Redesigning a minibinder for a type I restriction enzyme R protein domain

The target is a type I restriction enzyme R protein N-terminal domain-containing protein from a candidate division WOR-3 bacterium.

Target sequence: MAERPYNELIIHDQLIISLKQTIYRYPNEKYPYLKTYTNHPEKEKGIITQNDEFCYPDLIVIDLRNEKVIMVAEVETITTLNEEEAKEWKIFSSLSQHFALFYPKGYEFRIRELCRNIKIDSFLEYSEVEGKFKLEKKRIIF

Starting minibinder sequence: MTDDELIRLAEYNYAIIIFIQERAERGGDEAALRRKGPEWVEELHRRGIDPDSDEEREILERSFAA

Predicted starting complex, target first:
Amino acid sequence: MAERPYNELIIHDQLIISLKQTIYRYPNEKYPYLKTYTNHPEKEKGIITQNDEFCYPDLIVIDLRNEKVIMVAEVETITTLNEEEAKEWKIFSSLSQHFALFYPKGYEFRIRELCRNIKIDSFLEYSEVEGKFKLEKKRIIF
Amino acid sequence: MTDDELIRLAEYNYAIIIFIQERAERGGDEAALRRKGPEWVEELHRRGIDPDSDEEREILERSFAA
């Protein structure tokens, strides 16, 4: 069962699908050796942690030539901006070359609190207007 | 391609998508802009433009004005 209220689950899964179709559209003609996997609404790809356990980041980009995890992205909603999720972000950051965190508009202060000791390569603030997502890249200073 | 060059792709993609959003809000044709997005990503990548730099913004602004 999802850890989010139903409306947040819809937003979460819709944004992940949108990201796969736009920002992280791989493979493509220029980068035929990259492959994007998503784990929502259905799990496509687990990656192995340092403890030999599988974890399932929302979105993963793998270089198929060497199976290296290049990019990981996590989408959070209001209910999931908490310390337990932050522990996962730290793990995901360590498993990729580039870790991006997508979070809802209005929560920059909360993100600053949660990420004080976590390496996040990019912060992307999202909002939804009339069925479309609007993104803003934020520089968060600690 | 080096790992560093591949990592920069994420940053270029963010810049392109956000730029397209901004132009579409001003009445631009979003579908047409998205079709050109891959060309802009390739250009930035080929030239080794620093992500989030003034040069990146200038290149995107010129490309749209054509």

Every structure and every effect on binding described here is a computer prediction, not a laboratory measurement.

Candidate 1. What happens when the starting binder receives Glu5→Asp and Glu42→Asp? Glu5, in the first helix, has no lasting contact with the target, while Glu42, in the second, rests against the target's Lys30. Result: The pair is predicted to boost binding, and this candidate becomes the working design. Asp5 still makes no steady contact. Asp42 stays against Lys30 and adds a hydrogen bond to the target's Tyr31. The shorter side chain may place its carboxylate better for that bond, though neither replacement is tested alone.

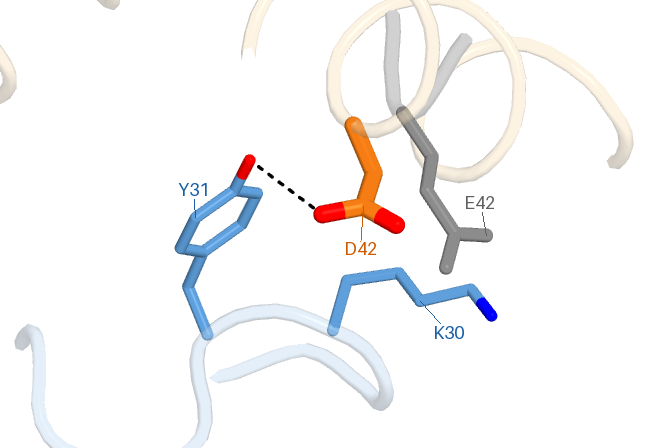
Glu42→Asp beside the target's Lys30 and Tyr31, with the old side chain in gray, the new one in orange and target residues in blue. Only one of the repeated predictions is pictured each time, with dashes for its possible hydrogen bonds; a bond that most other predictions lack is treated as absent in the text.

Candidate 2. How does the first helix respond to Asp3→Thr and Leu6→Arg? Asp3 forms a salt bridge with the target's Lys68 and both touches and hydrogen-bonds to its Gln97. Leu6 lies against the target's Ile70. Result: Predicted affinity is lower, so the working design stands. Thr3 only grazes Gln97, while Arg6 keeps the Ile70 contact and hydrogen-bonds to Gln97. Losing the salt bridge and bringing a positive charge to a hydrophobic spot probably outweigh the new bond.

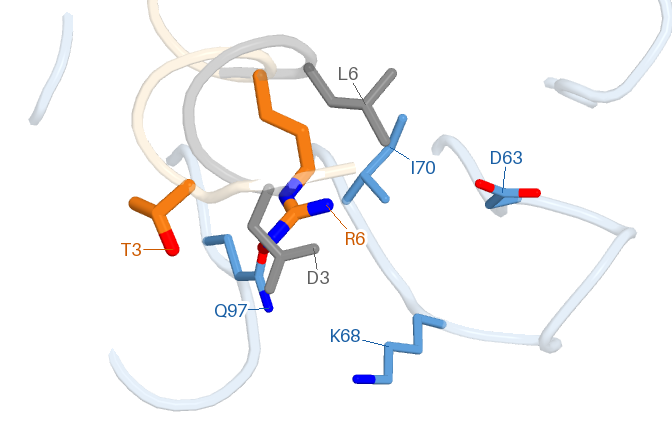
Leu6→Arg and Asp3→Thr with the target's Asp63, Lys68, Ile70 and Gln97.

Candidate 3. What comes of Tyr14→Pro together with His45→Phe? Tyr14, midway along the first helix, nestles among the target's Ile23, Tyr24, His98, Ser122 and Leu124 and hydrogen-bonds to Tyr24. His45, in the second helix, hydrogen-bonds to the target's Tyr31. Result: These replacements are predicted to diminish binding greatly and are dropped. The binder can no longer be placed reliably on the target. Proline lacks the backbone NH that a helix needs and may distort the main binding helix, while phenylalanine cannot make the histidine's hydrogen bond.

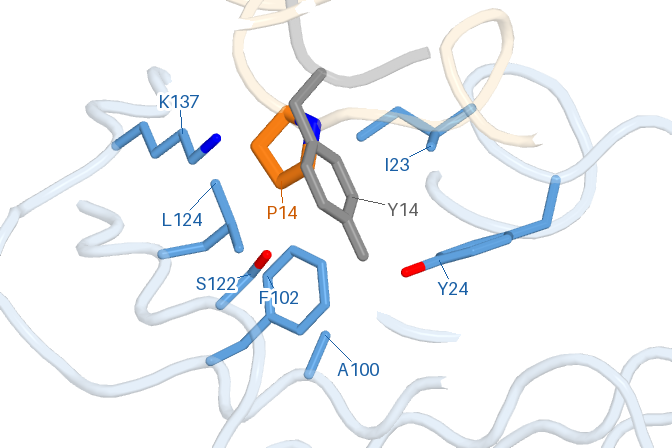
Tyr14→Pro laid onto the earlier design's pose, with target residues including Ile23, Tyr24, Ser122 and Leu124.

Candidate 4. What is the effect of Arg34→Glu and Asp52→Pro? Arg34, in the second helix, just brushes the target's Thr22, and Asp52, in a loop, forms a salt bridge with the target's Lys137. Result: Predicted affinity is far lower, and neither replacement is kept. No dependable binding arrangement emerges. Proline removes the charge that pairs with Lys137 and restricts the loop's backbone, which could explain the loss, but the charge reversal at position 34 may also contribute.

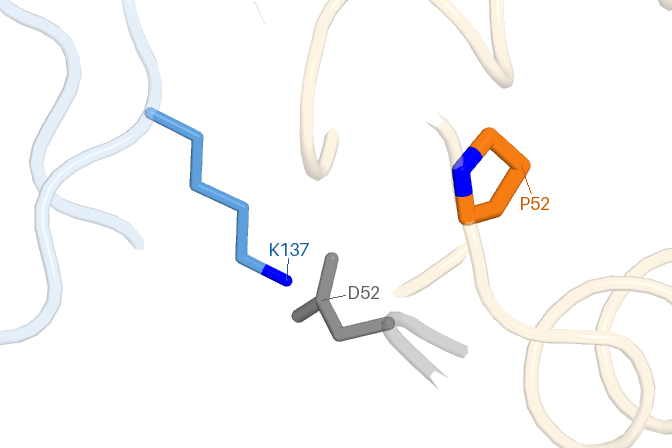
Asp52→Pro beside the target's Lys137.

Candidate 5. What does Tyr14→Glu do on its own? It puts an acid in place of the ring that contacts the target's Ile23, Tyr24, His98, Ser122 and Leu124. Result: It is predicted to diminish binding sharply, leaving the working design unchanged. Glu14 hydrogen-bonds to Tyr24, His98 and Ser122, touches Leu124 and forms a salt bridge with the target's Lys137. Meanwhile, the binder's Glu11 loses its hydrogen bonds to His98 and Ser122, and its Ala10 leaves the target's Met71. In this setting, the two glutamates may be competing for the same partners.

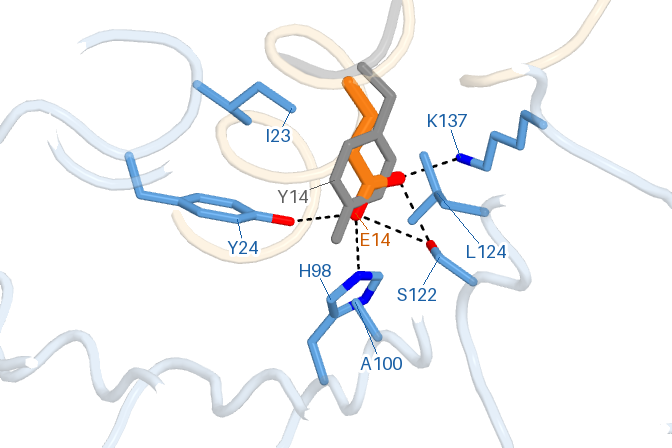
Tyr14→Glu among target residues including Tyr24, His98, Ser122, Leu124 and Lys137.

Candidate 6. How does the binder fare with Leu9→Ala and Arg34→Lys? Leu9, in the first helix, sits against the target's Tyr26 and Tyr31, and Arg34 has only its faint contact with the target's Thr22. Result: Predicted affinity is lower, and the candidate is set aside. Ala9 reaches Tyr31 but not Tyr26, and Lys34 has no steady partner. The binder's Leu6 now touches the target's Tyr31 and Tyr33, while Glu11 loses its hydrogen bonds to the target's His98 and Ser122. A methyl group may be too small for the space beside the tyrosines, letting the helix shift.

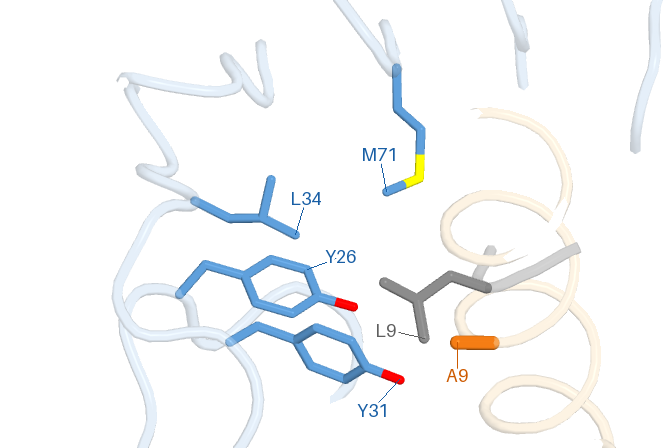
Leu9→Ala with the target's Tyr26, Tyr31, Leu34 and Met71.

Candidate 7. What follows from Leu9→Met and Asn13→Lys? Leu9 contacts the target's Tyr26 and Tyr31. Asn13, one helical turn along, touches the target's Ile23 and hydrogen-bonds to its backbone and to Tyr26. Result: The combination is predicted to diminish binding and is not carried forward. Lys13 preserves the asparagine's contacts, but Met9 retains only Tyr31, and the hydrogen bond from the binder's His45 to Tyr31 disappears. Both alanine and methionine miss Tyr26, suggesting that leucine's branched shape fits better here, although each comes with a second replacement.

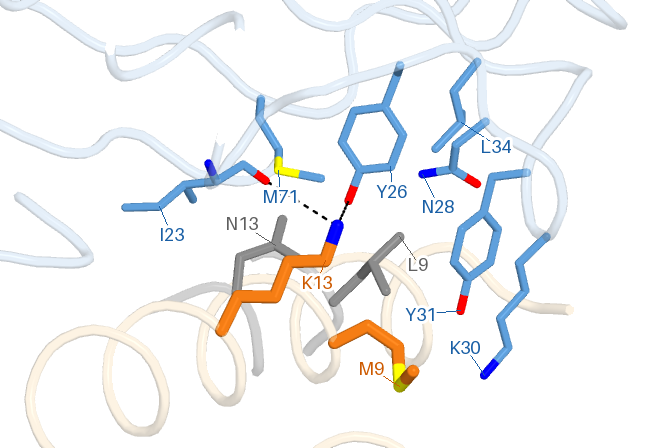
Asn13→Lys and Leu9→Met near target residues including Ile23, Tyr26, Tyr31 and Met71.

Candidate 8. Where do Glu11→Gln and Gln21→Lys lead? Both lie in the first helix. Glu11 hydrogen-bonds to the target's His98 and Ser122 and forms a salt bridge with its Lys137, while Gln21 touches the target's Lys134 and hydrogen-bonds to the backbone of its Leu135. Result: Predicted affinity is much lower, so the working design stays. The binder's position becomes uncertain. Gln11 has no charge to pair with Lys137, and Lys21 trades an amide suited to backbone bonding for a positive charge near Lys134. Either change could be responsible.

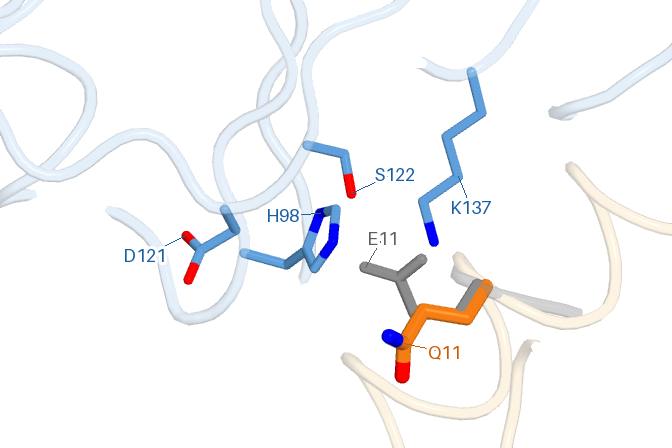
Glu11→Gln laid onto the earlier design's pose, with the target's His98, Asp121, Ser122 and Lys137.

Candidate 9. What if the binder takes Glu11→Leu and Asn13→Met? Glu11 bonds with the target's His98, Ser122 and Lys137, and Asn13 with the target's Tyr26 and the backbone of its Ile23. Result: The pair is predicted to diminish binding severely and is discarded. The prediction settles on no trustworthy complex. Neither hydrophobic side chain can reproduce the polar bonds of the residue it replaces, which may leave target groups covered but without partners.

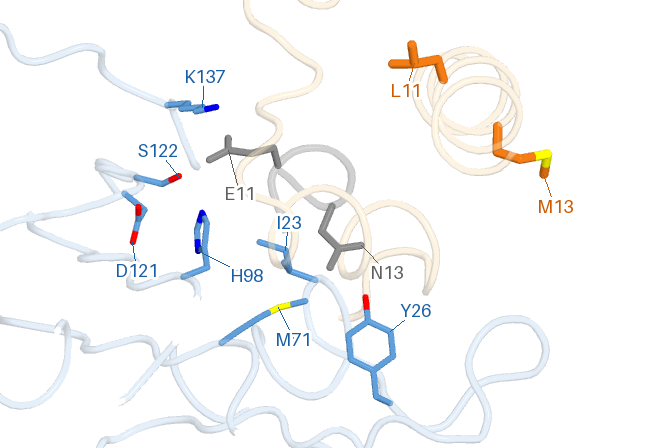
Glu11→Leu and Asn13→Met laid onto the earlier design's pose, with target residues including Ile23, Tyr26, His98, Ser122 and Lys137.

Candidate 10. How do Asp3→Glu and Leu6→Asn affect binding? Asp3 engages the target's Lys68 and Gln97, and Leu6 covers its Ile70. Result: Predicted affinity is far lower, and the working design is retained. No reliable docking is found. Glutamate keeps the negative charge, so the polar asparagine facing Ile70 is the likelier cause, in line with the arginine candidate. The extra length at position 3 cannot be ruled out.

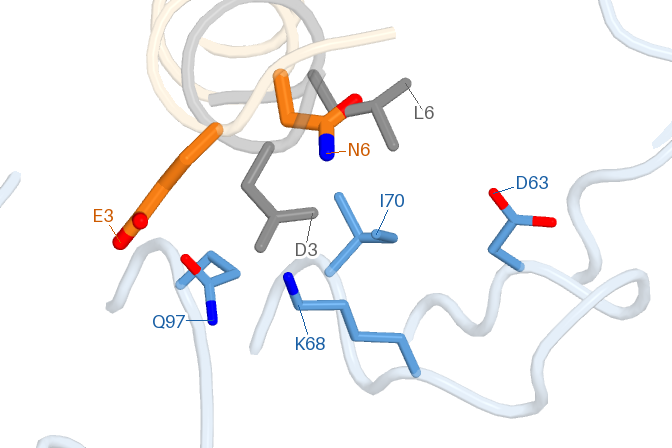
Leu6→Asn and Asp3→Glu with the target's Asp63, Lys68, Ile70 and Gln97.

Candidate 11. What happens with Glu11→Ser and Gln21→Lys? Glu11 reaches the target's His98, Ser122 and Lys137, and Gln21 meets its Lys134 and the backbone of Leu135. Result: This pairing is predicted to diminish binding greatly, and it is not adopted. Again the binder has no well-defined placement. Serine is neutral and probably too short to span the glutamate's partners. Because Lys21 is shared with candidate 8, it could also account for both outcomes.

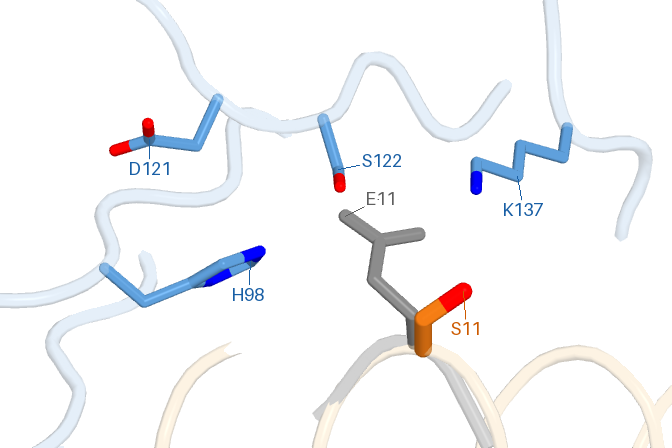
Glu11→Ser laid onto the earlier design's pose, with the target's His98, Asp121, Ser122 and Lys137.

Candidate 12. What does Leu6→Ile do alone? It changes the branching of the side chain that lies against the target's Ile70. Result: Predicted affinity is higher, and Ile6 joins Asp5 and Asp42 in the working design. Ile6 contacts the target's Met71 and Gln97 as well as Ile70. The binder's Ile7 gives up its contacts with the target's Gln97 and His98, and Arg34 settles against the target's Thr22. Branching nearer the backbone seems to fit this patch better while keeping the hydrophobic character that arginine and asparagine lack.

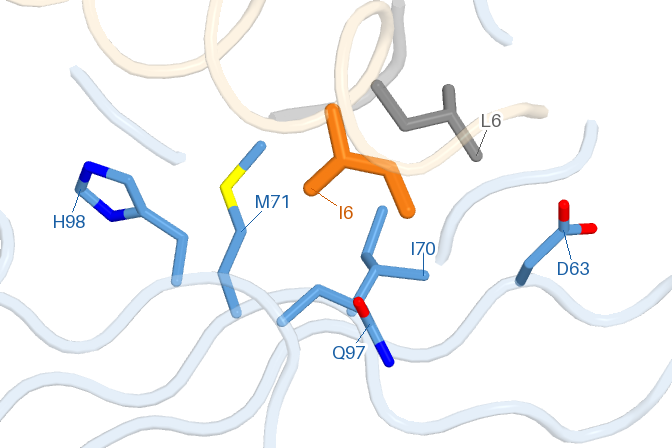
Leu6→Ile with target residues including Ile70, Met71, Gln97 and His98.

Candidate 13. How does the updated working design respond to Tyr14→Glu and Pro38→Asp? Tyr14 contacts the target's Ile23, His98, Ser122 and Leu124 and hydrogen-bonds to its Tyr24. Pro38, in the second helix, leans on the target's Asn28. Result: Predicted affinity is much lower, and both replacements are left behind. The binder cannot be positioned with any certainty. Glu14 was already unfavorable alone in candidate 5, and losing the rigid proline may further unsettle the second helix.

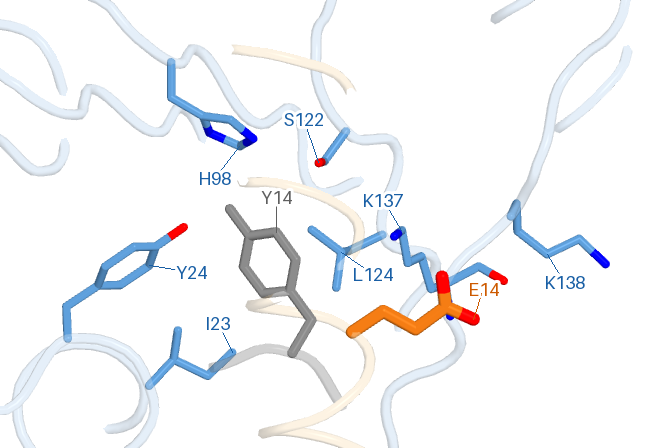
Tyr14→Glu laid onto the earlier design's pose, with target residues including Ile23, Tyr24, His98, Ser122 and Lys137.

Candidate 14. What comes of pairing Asn13→Met with Tyr14→Glu? Asn13 hydrogen-bonds to the target's Tyr26 and Ile23 backbone, while Tyr14 bonds to its Tyr24 and fills the adjoining site. Result: Together they are predicted to diminish binding steeply, so the working design holds. Met13 touches Ile23 but makes no hydrogen bonds. Glu14 contacts the target's Ile23 and Leu124, hydrogen-bonds to Ser122 and forms a salt bridge with Lys137, while the binder's Glu11 loses its links to those last two. Giving up polar bonds at both positions 11 and 13 may cost more than Glu14 returns.

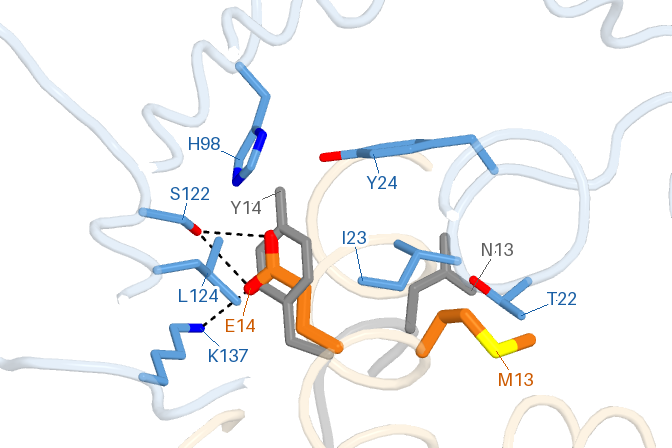
Tyr14→Glu and Asn13→Met with target residues including Ile23, Tyr24, Ser122, Leu124 and Lys137.

Candidate 15. What is the effect of Glu25→Pro and Glu39→Ser? Glu25, late in the first helix, forms a salt bridge with the target's Lys134, and Glu39, in the second, only skims the target's Lys30. Result: Predicted affinity is far lower, and the candidate is passed over. No credible bound arrangement appears. Proline removes the salt bridge and probably disturbs the helix, making it a likelier cause than the serine, though the two are not separated.

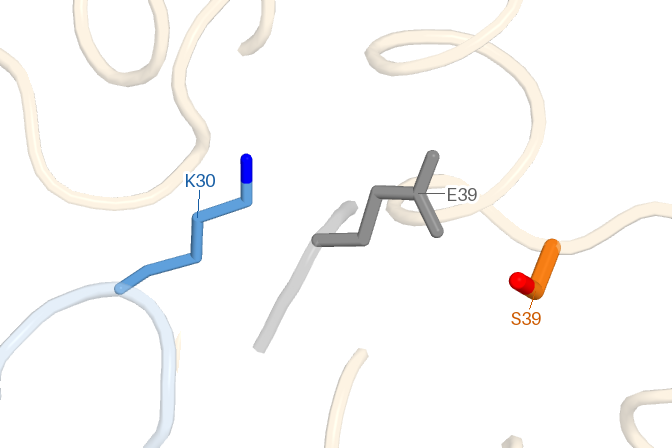
Glu39→Ser laid onto the earlier design's pose, beside the target's Lys30.

Candidate 16. How does the binder fare with Tyr14→Glu and Arg34→Leu? Tyr14 touches the target's Ile23, His98, Ser122 and Leu124 and hydrogen-bonds to its Tyr24, while Arg34 rests on the target's Thr22. Result: The pair is predicted to boost binding, and both replacements enter the working design. The backbone of the binder's Leu34 hydrogen-bonds to the target's Arg25. Glu14 makes the same contacts as in candidate 14, again taking over Ser122 and Lys137 from Glu11, so its contacts alone do not explain the reversal. Removing a positive charge near Arg25 may let the second helix sit better. Leu34 is never tested alone, however, so it is unclear whether Glu14 helps or is merely tolerated.

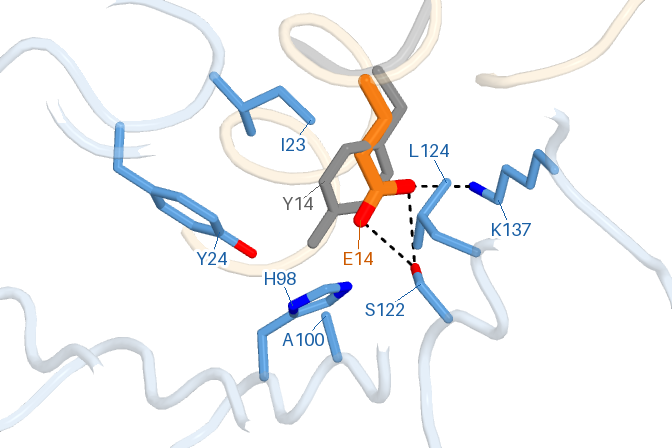
Tyr14→Glu among target residues including Ile23, Tyr24, Ser122, Leu124 and Lys137.

The best design overall is candidate 16, which carries Glu5→Asp, Leu6→Ile, Tyr14→Glu, Arg34→Leu and Glu42→Asp. Its predicted affinity is far higher than the starting binder's, and its interface is modelled with confidence.

Final minibinder sequence: MTDDDIIRLAEYNEAIIIFIQERAERGGDEAALLRKGPEWVDELHRRGIDPDSDEEREILERSFAA

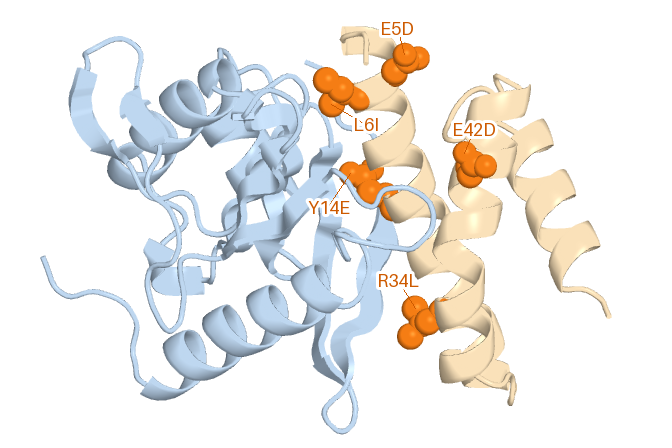
The whole final complex, with the target in pale blue, the binder in pale orange and side chains that differ from the start as orange spheres.

What does this target want from a binder? The predictions favor an unbroken first helix with a hydrophobic face. The binder's Ile6 meets the target's Ile70 and Met71, and it is the only gain traced to a single replacement. Leu9 and Ala10 cover the target's Tyr31, Met71 and His98, Ile17 lies on its Thr22 and Ile23, and Ile18 lies along its Leu135 to Lys137. Between these, the predictions favor hydrogen-bonding side chains: Glu11 for the target's His98, Asn13 for its Tyr26 and Gln21 for its Leu135 backbone.

Acidic binder residues pair with the target's lysines: Asp3 with Lys68, Glu25 with Lys134, Glu30 with Lys132, Asp42 with Lys30, and Glu14 and Asp52 with Lys137. Position 14 depends on context, since glutamate is favored only alongside leucine at binder position 34, and tyrosine is otherwise the safer choice.

Although most of the evidence comes from paired replacements, the predictions disfavor polar residues at binder position 6, alanine or methionine at 9, neutral residues at 11, methionine at 13, lysine at 21, and proline at 14, 25 or 52.